# Designing a nanobody against a Spirochaetota molybdopterin oxidoreductase

The target is a molybdopterin oxidoreductase from Spirochaetota, possibly a single domain of it.

Target sequence: MNGGRQSEGRELVCIACPVGCRLRVFQEQGEIRVQGNQCEKGDTYGREELLAPRRVVTATVRLAGSALRRLPVKTHRPLPREHITALLTEASRLEVQAPVARGQVLLGDFLGTGVDLVATRTVPAYDR

Starting nanobody, numbered sequentially along the chain: QVQLVESGGRLVQTGGSLRLSCAASGDTSSIYGMGWFRQAPGKEREFVAAINWNGTIRYYADSVAGRFTISRDNAKNTVALQMNSLKPEDTAIYYCAARNSPRWNAPFDYWGQGTQVTVSS

Backbone model:
């Protein structure tokens, strides 16, 4: 029985090998720990997923039906850096119809990350 | 069950315009998103455009942005694709699709049989 108290962790399925181990990845006394791996590749995979750099992404998307032609948007939480180009590509394909509410979700749960793209301001419709 | 029936595909000349329509019937209250895909001879099926349940969020593939417009009429349970400035590369079978999930990348659950669009030089 592991007697140590563990900080809040993250559960993953390892994709490094065909076994598909269910991993628990957490931080204990400043070190990253991986449980549930059955091989060294699962340990490495779990560490890399926890350490991946993340950024809040800002952009604009096309806006129809308002005097403002571009709508400012952002991710509501930091997105893994390797997904930023894909998010910006998808944002370039959006067209949003006014009126828009601040915080309105435009792309939900991007690539299964739990990160949404949201409007950063309220914009009224063009013809009152 | 939801059934989708496309219409409007035909032969047009380069630079021309064409409007496709898709009528949904059956349990349409569960439809959150509708869209259009196309498949050219010898190529994989590709995304063209999609629209959310109330028409306020629209998506377009880069190859059609600025030329095609998707719209929907929930009173008639239809989605339309207005295609302008047509090019020979737009020649394909166009499929209507619908999904019962609001998620960004959820799979489309229902598919039509397709309508042929041919753009001549």
């Amino acid at each position: 029985m592991n007697g140590g108290r563990q900080s809040e962790g993250r559960e993953l399925v390892c994709i490094a090998c065909p076994v598909g181990c269910r991993l628990r990845v957490f931080q204990e006394q400043g070190e990253i720990r991986v449980q549930g791996n059955q091989c060294e590749k699962g340990d490495t995979y779990g560490r890399e997923e926890l350490l991946a750099p993340r950024r809040v992404v800002t952009a604009t998307v096309r806006l129809a039906g308002s005097a403002l032609r571009r709508l400012p948007v952002k991710t509501h939480r930091p997105l893994p850096r390797e997904h930023i180009t894909a998010l910006l590509t998808e944002a370039s394909r959006l067209e949003v119809q006014a009126p828009v509410a601040r915080g309105q979700v435009l792309l939900g749960d991007f690539l299964g990350t739990g990160v949404d793209l949201v409007a950063t301001r309220t914009v009224p419709a063009y013809d009152r | 069950q939801v059934q989708l029936v496309e219409s409007g595909g035909r032969l047009v000349q380069t630079g021309g315009s064409l409007r496709l329509s898709c009528a949904a019937s059956g349990d349409t209250s569960s439809i959150y998103g509708m869209g259009w895909f196309r498949q050219a001879p010898g190529k994989e099926r590709e995304f063209v455009a999609a629209i959310n349940w109330n028409g306020t969020i629209r998506y377009y593939a880069d190859s059609v942005a600025g030329r095609f417009t998707i719209s929907r009429d929930n009173a008639k349970n239809t989605v339309a694709l207005q295609m302008n400035s047509l090019k020979p590369e737009d020649t394909a079978i166009y499929y209507c699709a619908a999904r019962n999930s609001p998620r960004w990348n959820a799979p489309f659950d229902y598919w039509g049989q397709g309508t042929q669009v041919t753009v001549s030089s």

All structures and effects described here come from computation, not from experiment.

## CDR2 and the target strand

The first design, T56V+Y59I, comes out behind its parent, the starting nanobody, in the prediction. Both mutations lie in CDR2. V56 keeps the backbone hydrogen bond to target Q97. Y59 packs against target L94 and L107, whereas I59 touches R93 and L94, and binder I57 gains contact with target V96. Losing the aromatic ring may matter, but the two mutations cannot be judged separately.

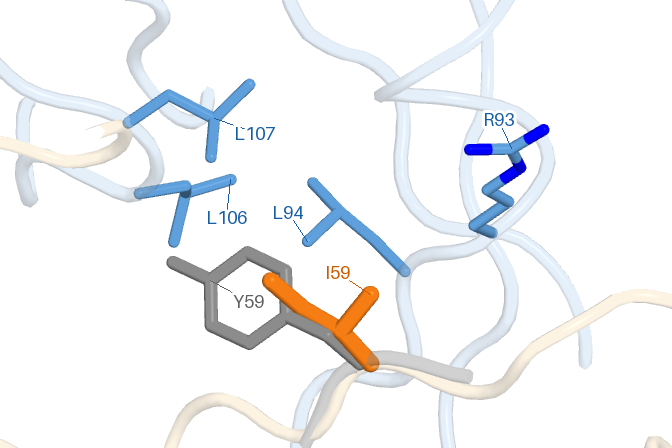
Y59I near target R93, L94, L106 and L107, with the old side chain gray, the new one orange and target residues blue. Only one of the repeated predictions is pictured each time, with dashes for its possible hydrogen bonds; the discussion ignores those that don't recur across predictions.

I57S+R58M+Y59G is predicted to weaken binding greatly, leaving no reliable pose. In the parent, I57 rests on target L106, while R58 forms a salt bridge with target E95 and a hydrogen bond with Q97. The mutations remove that positive charge and much of the neighbouring nonpolar surface, a likely explanation.

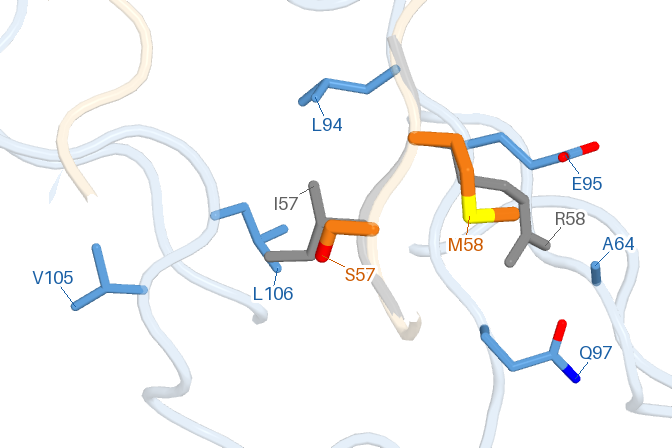
R58M and I57S, laid onto the parent's pose, near target L94, E95, Q97 and L106.

For G33A+I57V, the predicted effect is positive, and this design becomes the parent. Position 33, in CDR1, has no persistent target contact before or after, and V57 still packs against target L106. Nearby, binder Y59 leaves target L107 and now packs against and hydrogen bonds to E90, while R103 in CDR3 meets target D109. The nanobody may sit a little differently, through either mutation or both.

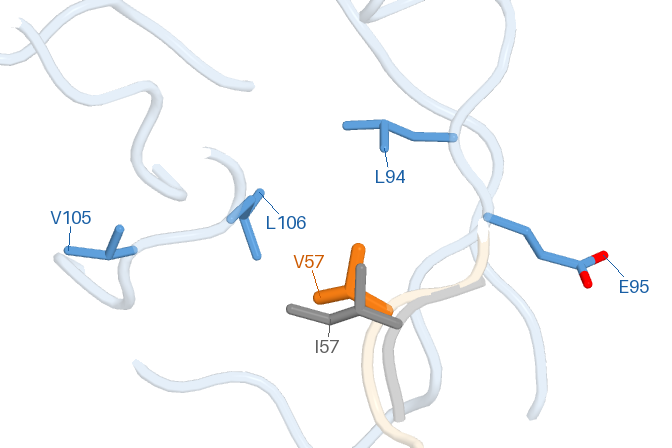
I57V near target L94, E95, V105 and L106.

## CDR2 and the CDR3 contacts

T56V+R103F+N105Y comes out far behind in the prediction, and no dependable complex emerges. In the parent, the CDR3 residues R103 and N105 touch target D109 and L111. Phenylalanine lacks the charge that complements an aspartate, and tyrosine may crowd L111. Valine also removes the hydroxyl at position 56, so the cause is unresolved.

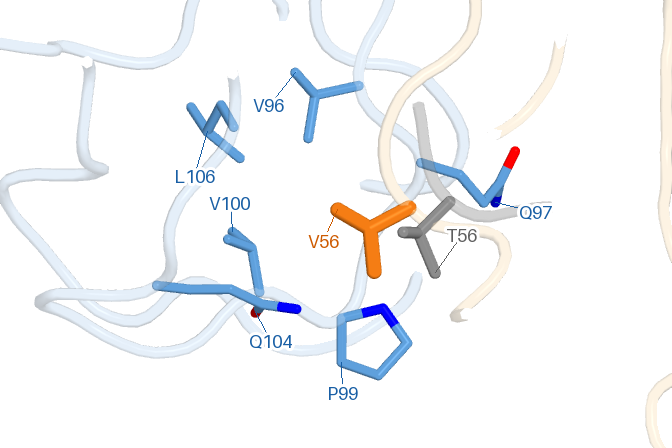
T56V near target V96, Q97, Q104 and L106.

T56S+V57I is predicted to be harmful. S56 retains the backbone bond to target Q97, and I57 contacts target L106 as valine does. The losses appear in CDR3, where W104 gives up a hydrogen bond to target E90 and N105 leaves target L111. The local contacts do not explain these distant changes.

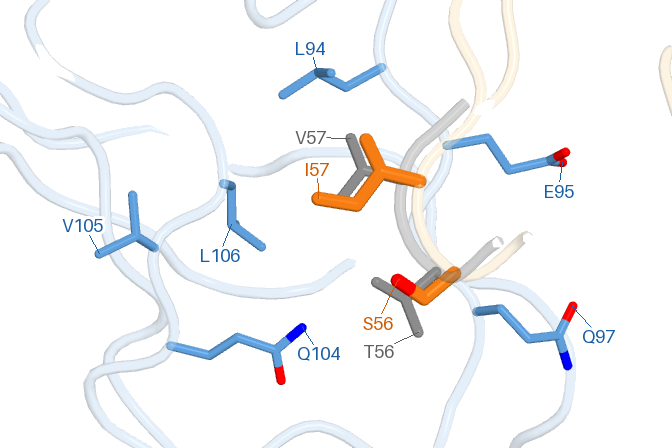
T56S and V57I near target E95, Q97, Q104 and L106.

The predicted effect of T56N+V57T+Y59F is strongly negative, with the binding pose left uncertain. Phenylalanine lacks the hydroxyl through which Y59 can bond to target E90, and threonine brings a polar group to the contact with target L106. Either could be costly, as could the asparagine beside target Q97.

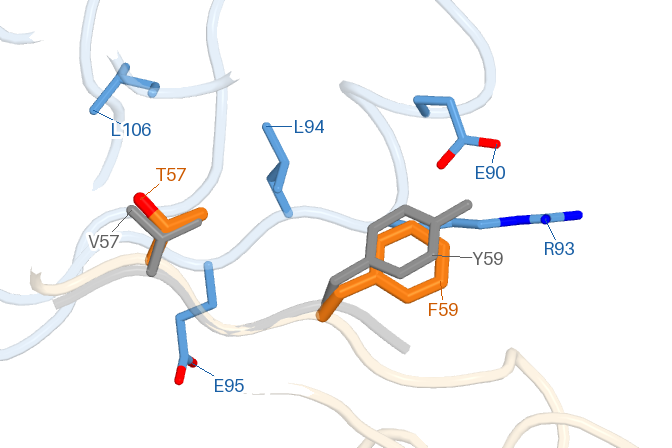
Y59F and V57T near target E90, R93, L94 and L106.

G55D+T56V+N105A is predicted to be very harmful and yields no convincing pose. The parent's G55 only grazes target Q97, but glycine permits backbone angles that other residues resist, so aspartate may strain CDR2. Alanine also shortens the side chain that meets target L111, and position 56 again loses its hydroxyl.

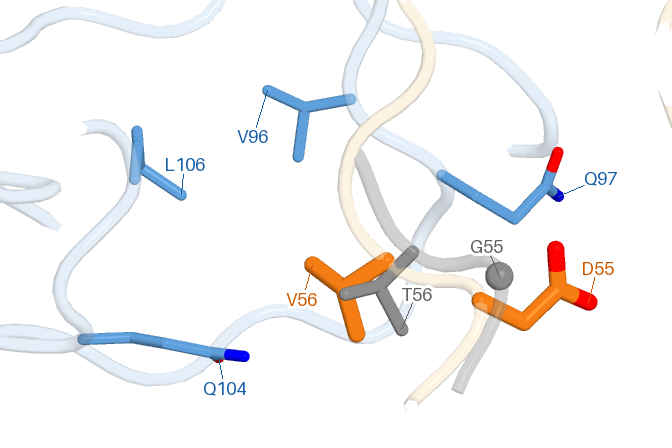
T56V and G55D near target V96, Q97, Q104 and L106.

V57Y+Y59F falls far behind the parent in the prediction, without a trustworthy placement on the target. Tyrosine adds bulk and a polar tip where valine meets target L106, and F59 cannot hydrogen bond to target E90. Both designs containing Y59F fare badly, which hints that this hydroxyl is useful, although both also alter position 57.

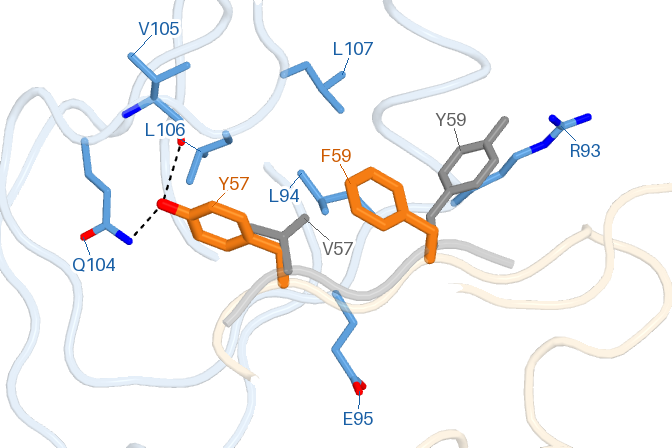
V57Y and Y59F near target R93, L94, L106 and L107.

M34T+T56S+N105D is predicted to strengthen binding, and all three mutations pass into the new parent. Position 34, in CDR1, makes no lasting target contact as either residue. S56 keeps the backbone bond to target Q97 and adds a hydrogen bond to target Q104, while D105 packs against target L111 much as the similarly shaped asparagine does. The added bond may help, but serine does not form it in T56S+V57I, so its value probably depends on context.

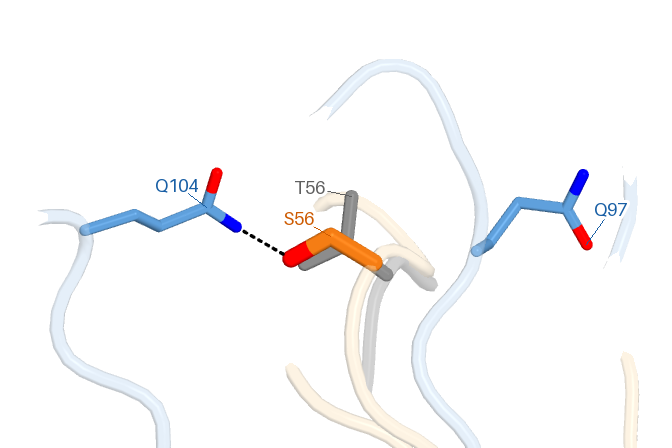
T56S near target Q97 and Q104.

With V57F+P102G+D105E, the predicted effect is strongly negative and the complex is poorly defined. Phenylalanine enlarges the side chain facing target L106, and glutamate lengthens the one facing target L111. The parent's P102 only brushes target G108, but replacing a rigid proline with glycine could loosen CDR3.

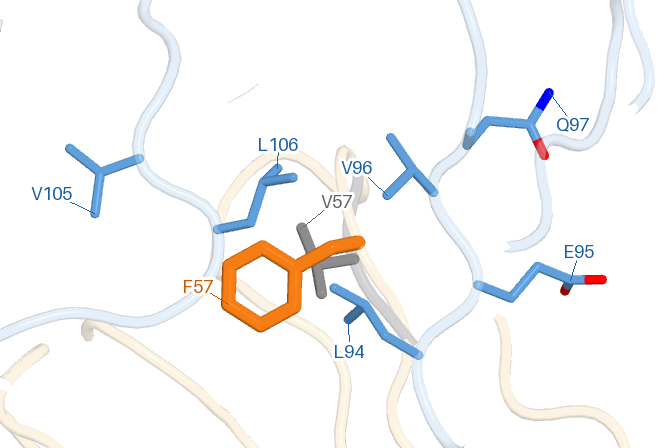
V57F near target L94, V96, V105 and L106.

## The charged residues around target E95

G55I+R58T+Y59E is predicted to weaken binding severely, and no credible pose remains. Threonine cannot reproduce the salt bridge from R58 to target E95. Glutamate replaces the ring that packs against target E90, R93 and L94, and may be repelled by E90. Isoleucine at position 55 could also restrict the loop's backbone.

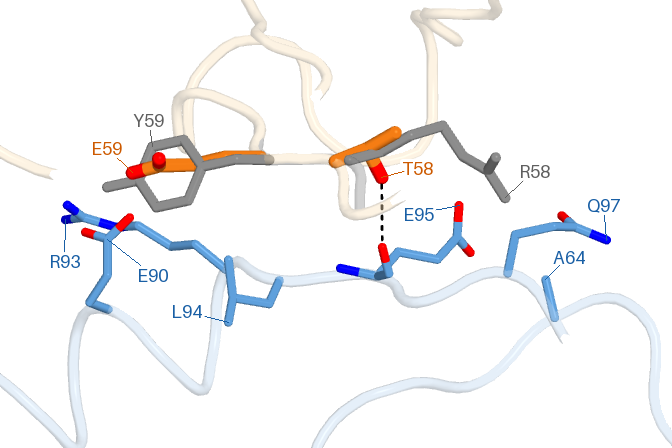
R58T and Y59E near target E90, R93, L94 and E95.

V57S+R58Y+Y59V comes out far behind in the prediction, again with no reliable pose. Serine offers little nonpolar surface to target L106, tyrosine has no charge to pair with target E95, and valine is too short to bond to target E90. The losses plausibly compound.

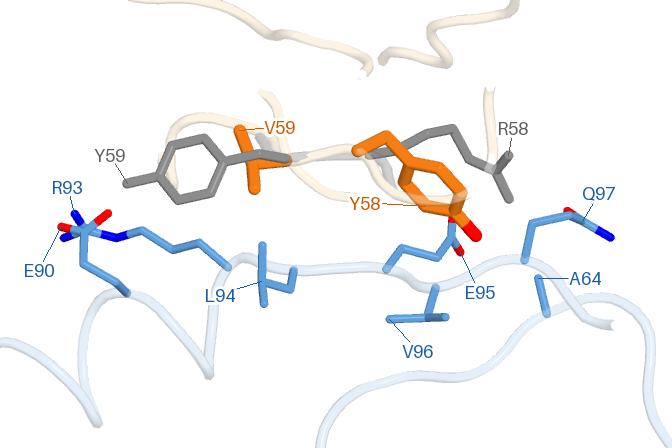
Y59V and R58Y, laid onto the parent's pose, near target E90, R93, L94 and E95.

R58E+Y59R is predicted to be highly harmful, leaving the nanobody's placement unresolved. E58 would put a negative charge opposite target E95, turning attraction into repulsion. R59 might pair with target E90, but it would also lie near the positive target R93. Moving the arginine one position along does not appear to preserve its role.

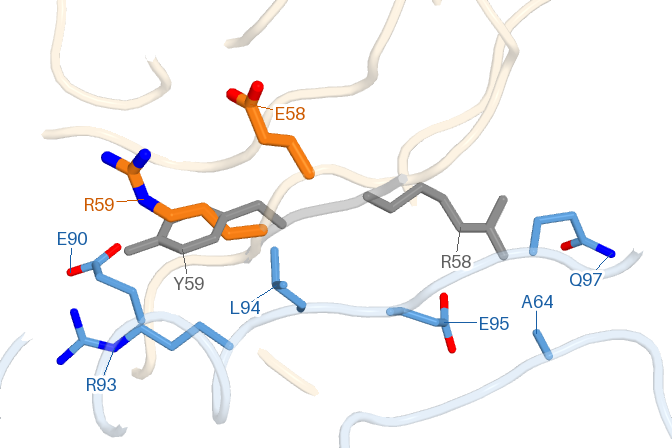
R58E and Y59R, laid onto the parent's pose, near target E90, R93, E95 and Q97.

S56N+R58Y has a large negative predicted effect. Here the complex is defined well enough to inspect. N56 keeps the bonds that serine makes, packs against target Q97 and adds hydrogen bonds to the backbone of target Q97 and P99. Y58 retains the backbone bond to target E95 and the packing against E95 and Q97, but loses the salt bridge and the hydrogen bond to Q97. Binder V57 and Y59 also stop packing against target L106 and E90, respectively. The extra bonds seemingly cannot offset these losses.

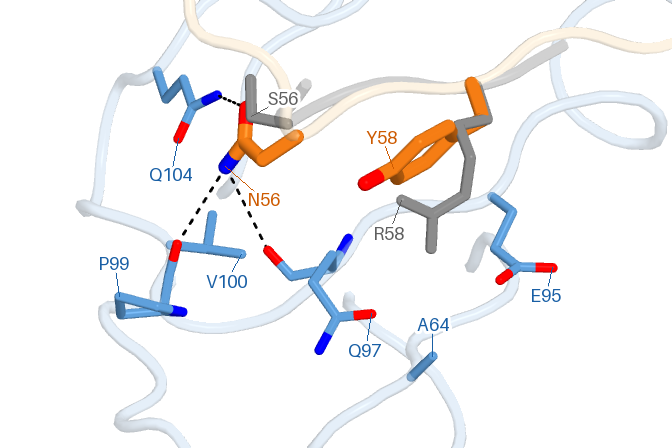
R58Y and S56N near target E95, Q97, P99 and Q104.

## The hydrophobic patch around target L106

S56Q+V57F+P102G comes out behind in the prediction. Q56 makes the same contacts as N56, F57 spreads across target L94, V96 and L106, and G102 has no regular target contact. However, binder Y59 trades target E90 for L107, and framework residue D62 loses its salt bridge to target R93. Local gains may thus come at the expense of contacts with the target helix. Because V57F and P102G allow a pose here, the larger setback in their earlier design may reflect D105E or the absence of Q56.

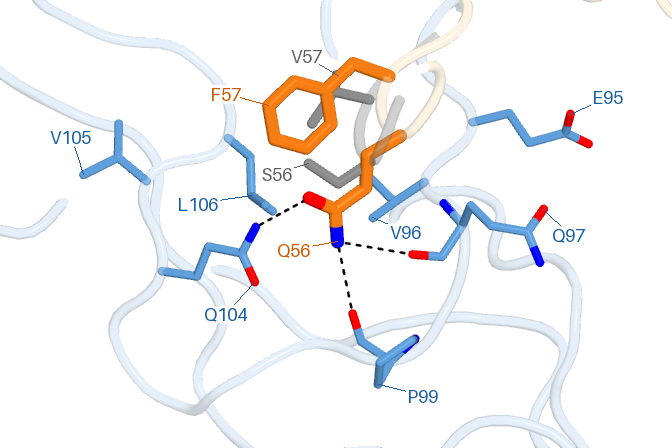
S56Q and V57F near target V96, Q97, P99, Q104 and L106.

V57W+W104V is predicted to weaken binding sharply and gives no dependable pose. In the parent, W104 in CDR3 packs against target L94, L107 and F110, hydrogen bonds to E90 and makes a backbone bond with G108. Valine can neither cover that surface nor donate a side-chain hydrogen bond. Tryptophan at position 57 may add crowding near target L106, so the loss cannot be assigned to W104V alone.

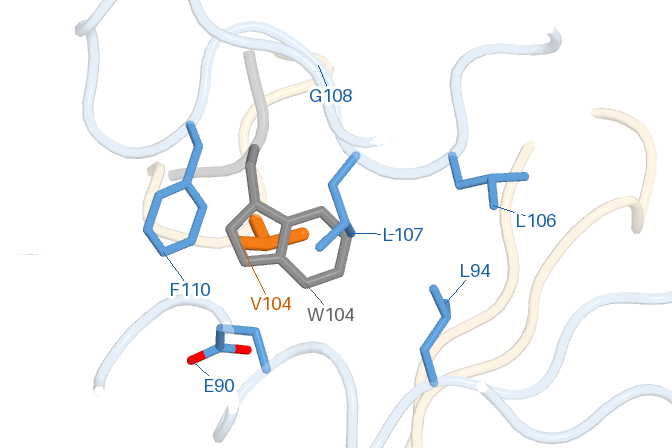
W104V near target E90, L94, L107, G108 and F110.

## What this target wants from a binder

The best design carries G33A+M34T+T56S+I57V+N105D. It comes out far ahead of the starting nanobody in the prediction, and its interface is modelled with confidence.

Final nanobody: QVQLVESGGRLVQTGGSLRLSCAASGDTSSIYATGWFRQAPGKEREFVAAINWNGSVRYYADSVAGRFTISRDNAKNTVALQMNSLKPEDTAIYYCAARNSPRWDAPFDYWGQGTQVTVSS

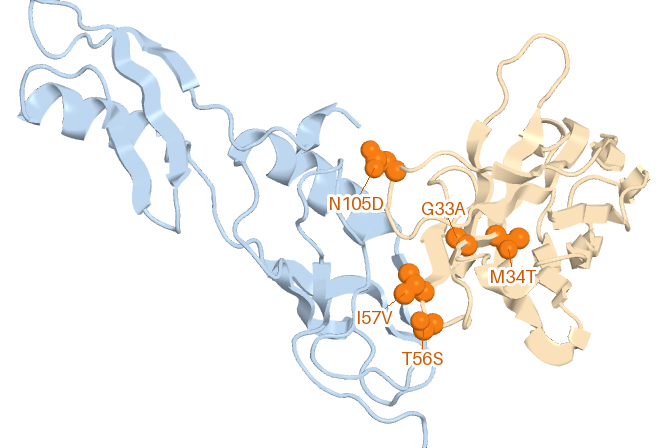
The whole final complex, with the target pale blue, the binder pale orange and the side chains that differ from the start shown as orange spheres.

The predictions favor a binder whose backbone pairs with the target, through positions 56, 58 and 60 bonding to target Q97, E95 and R93. Along this stretch they favor a small polar serine at 56 near target Q104, a compact nonpolar valine at 57 against L106, arginine at 58 opposite E95, and tyrosine at 59 reaching E90 and L94. Binder D62 supplies a negative partner for target R93.

In CDR3, the preferred design keeps a large aromatic W104 on target L94, L107 and F110, flanked by R103 beside target D109 and a short D105 beside target L111.

The predictions argue against replacing binder R58 or Y59, placing polar or aromatic residues at 57, and shrinking W104. Every design mutates several positions, so these preferences are inferences, best supported at 58 and 59, where varied replacements all accompany predicted losses. Added contacts are not expected to help when they come at the cost of those with target E90, R93 and E95.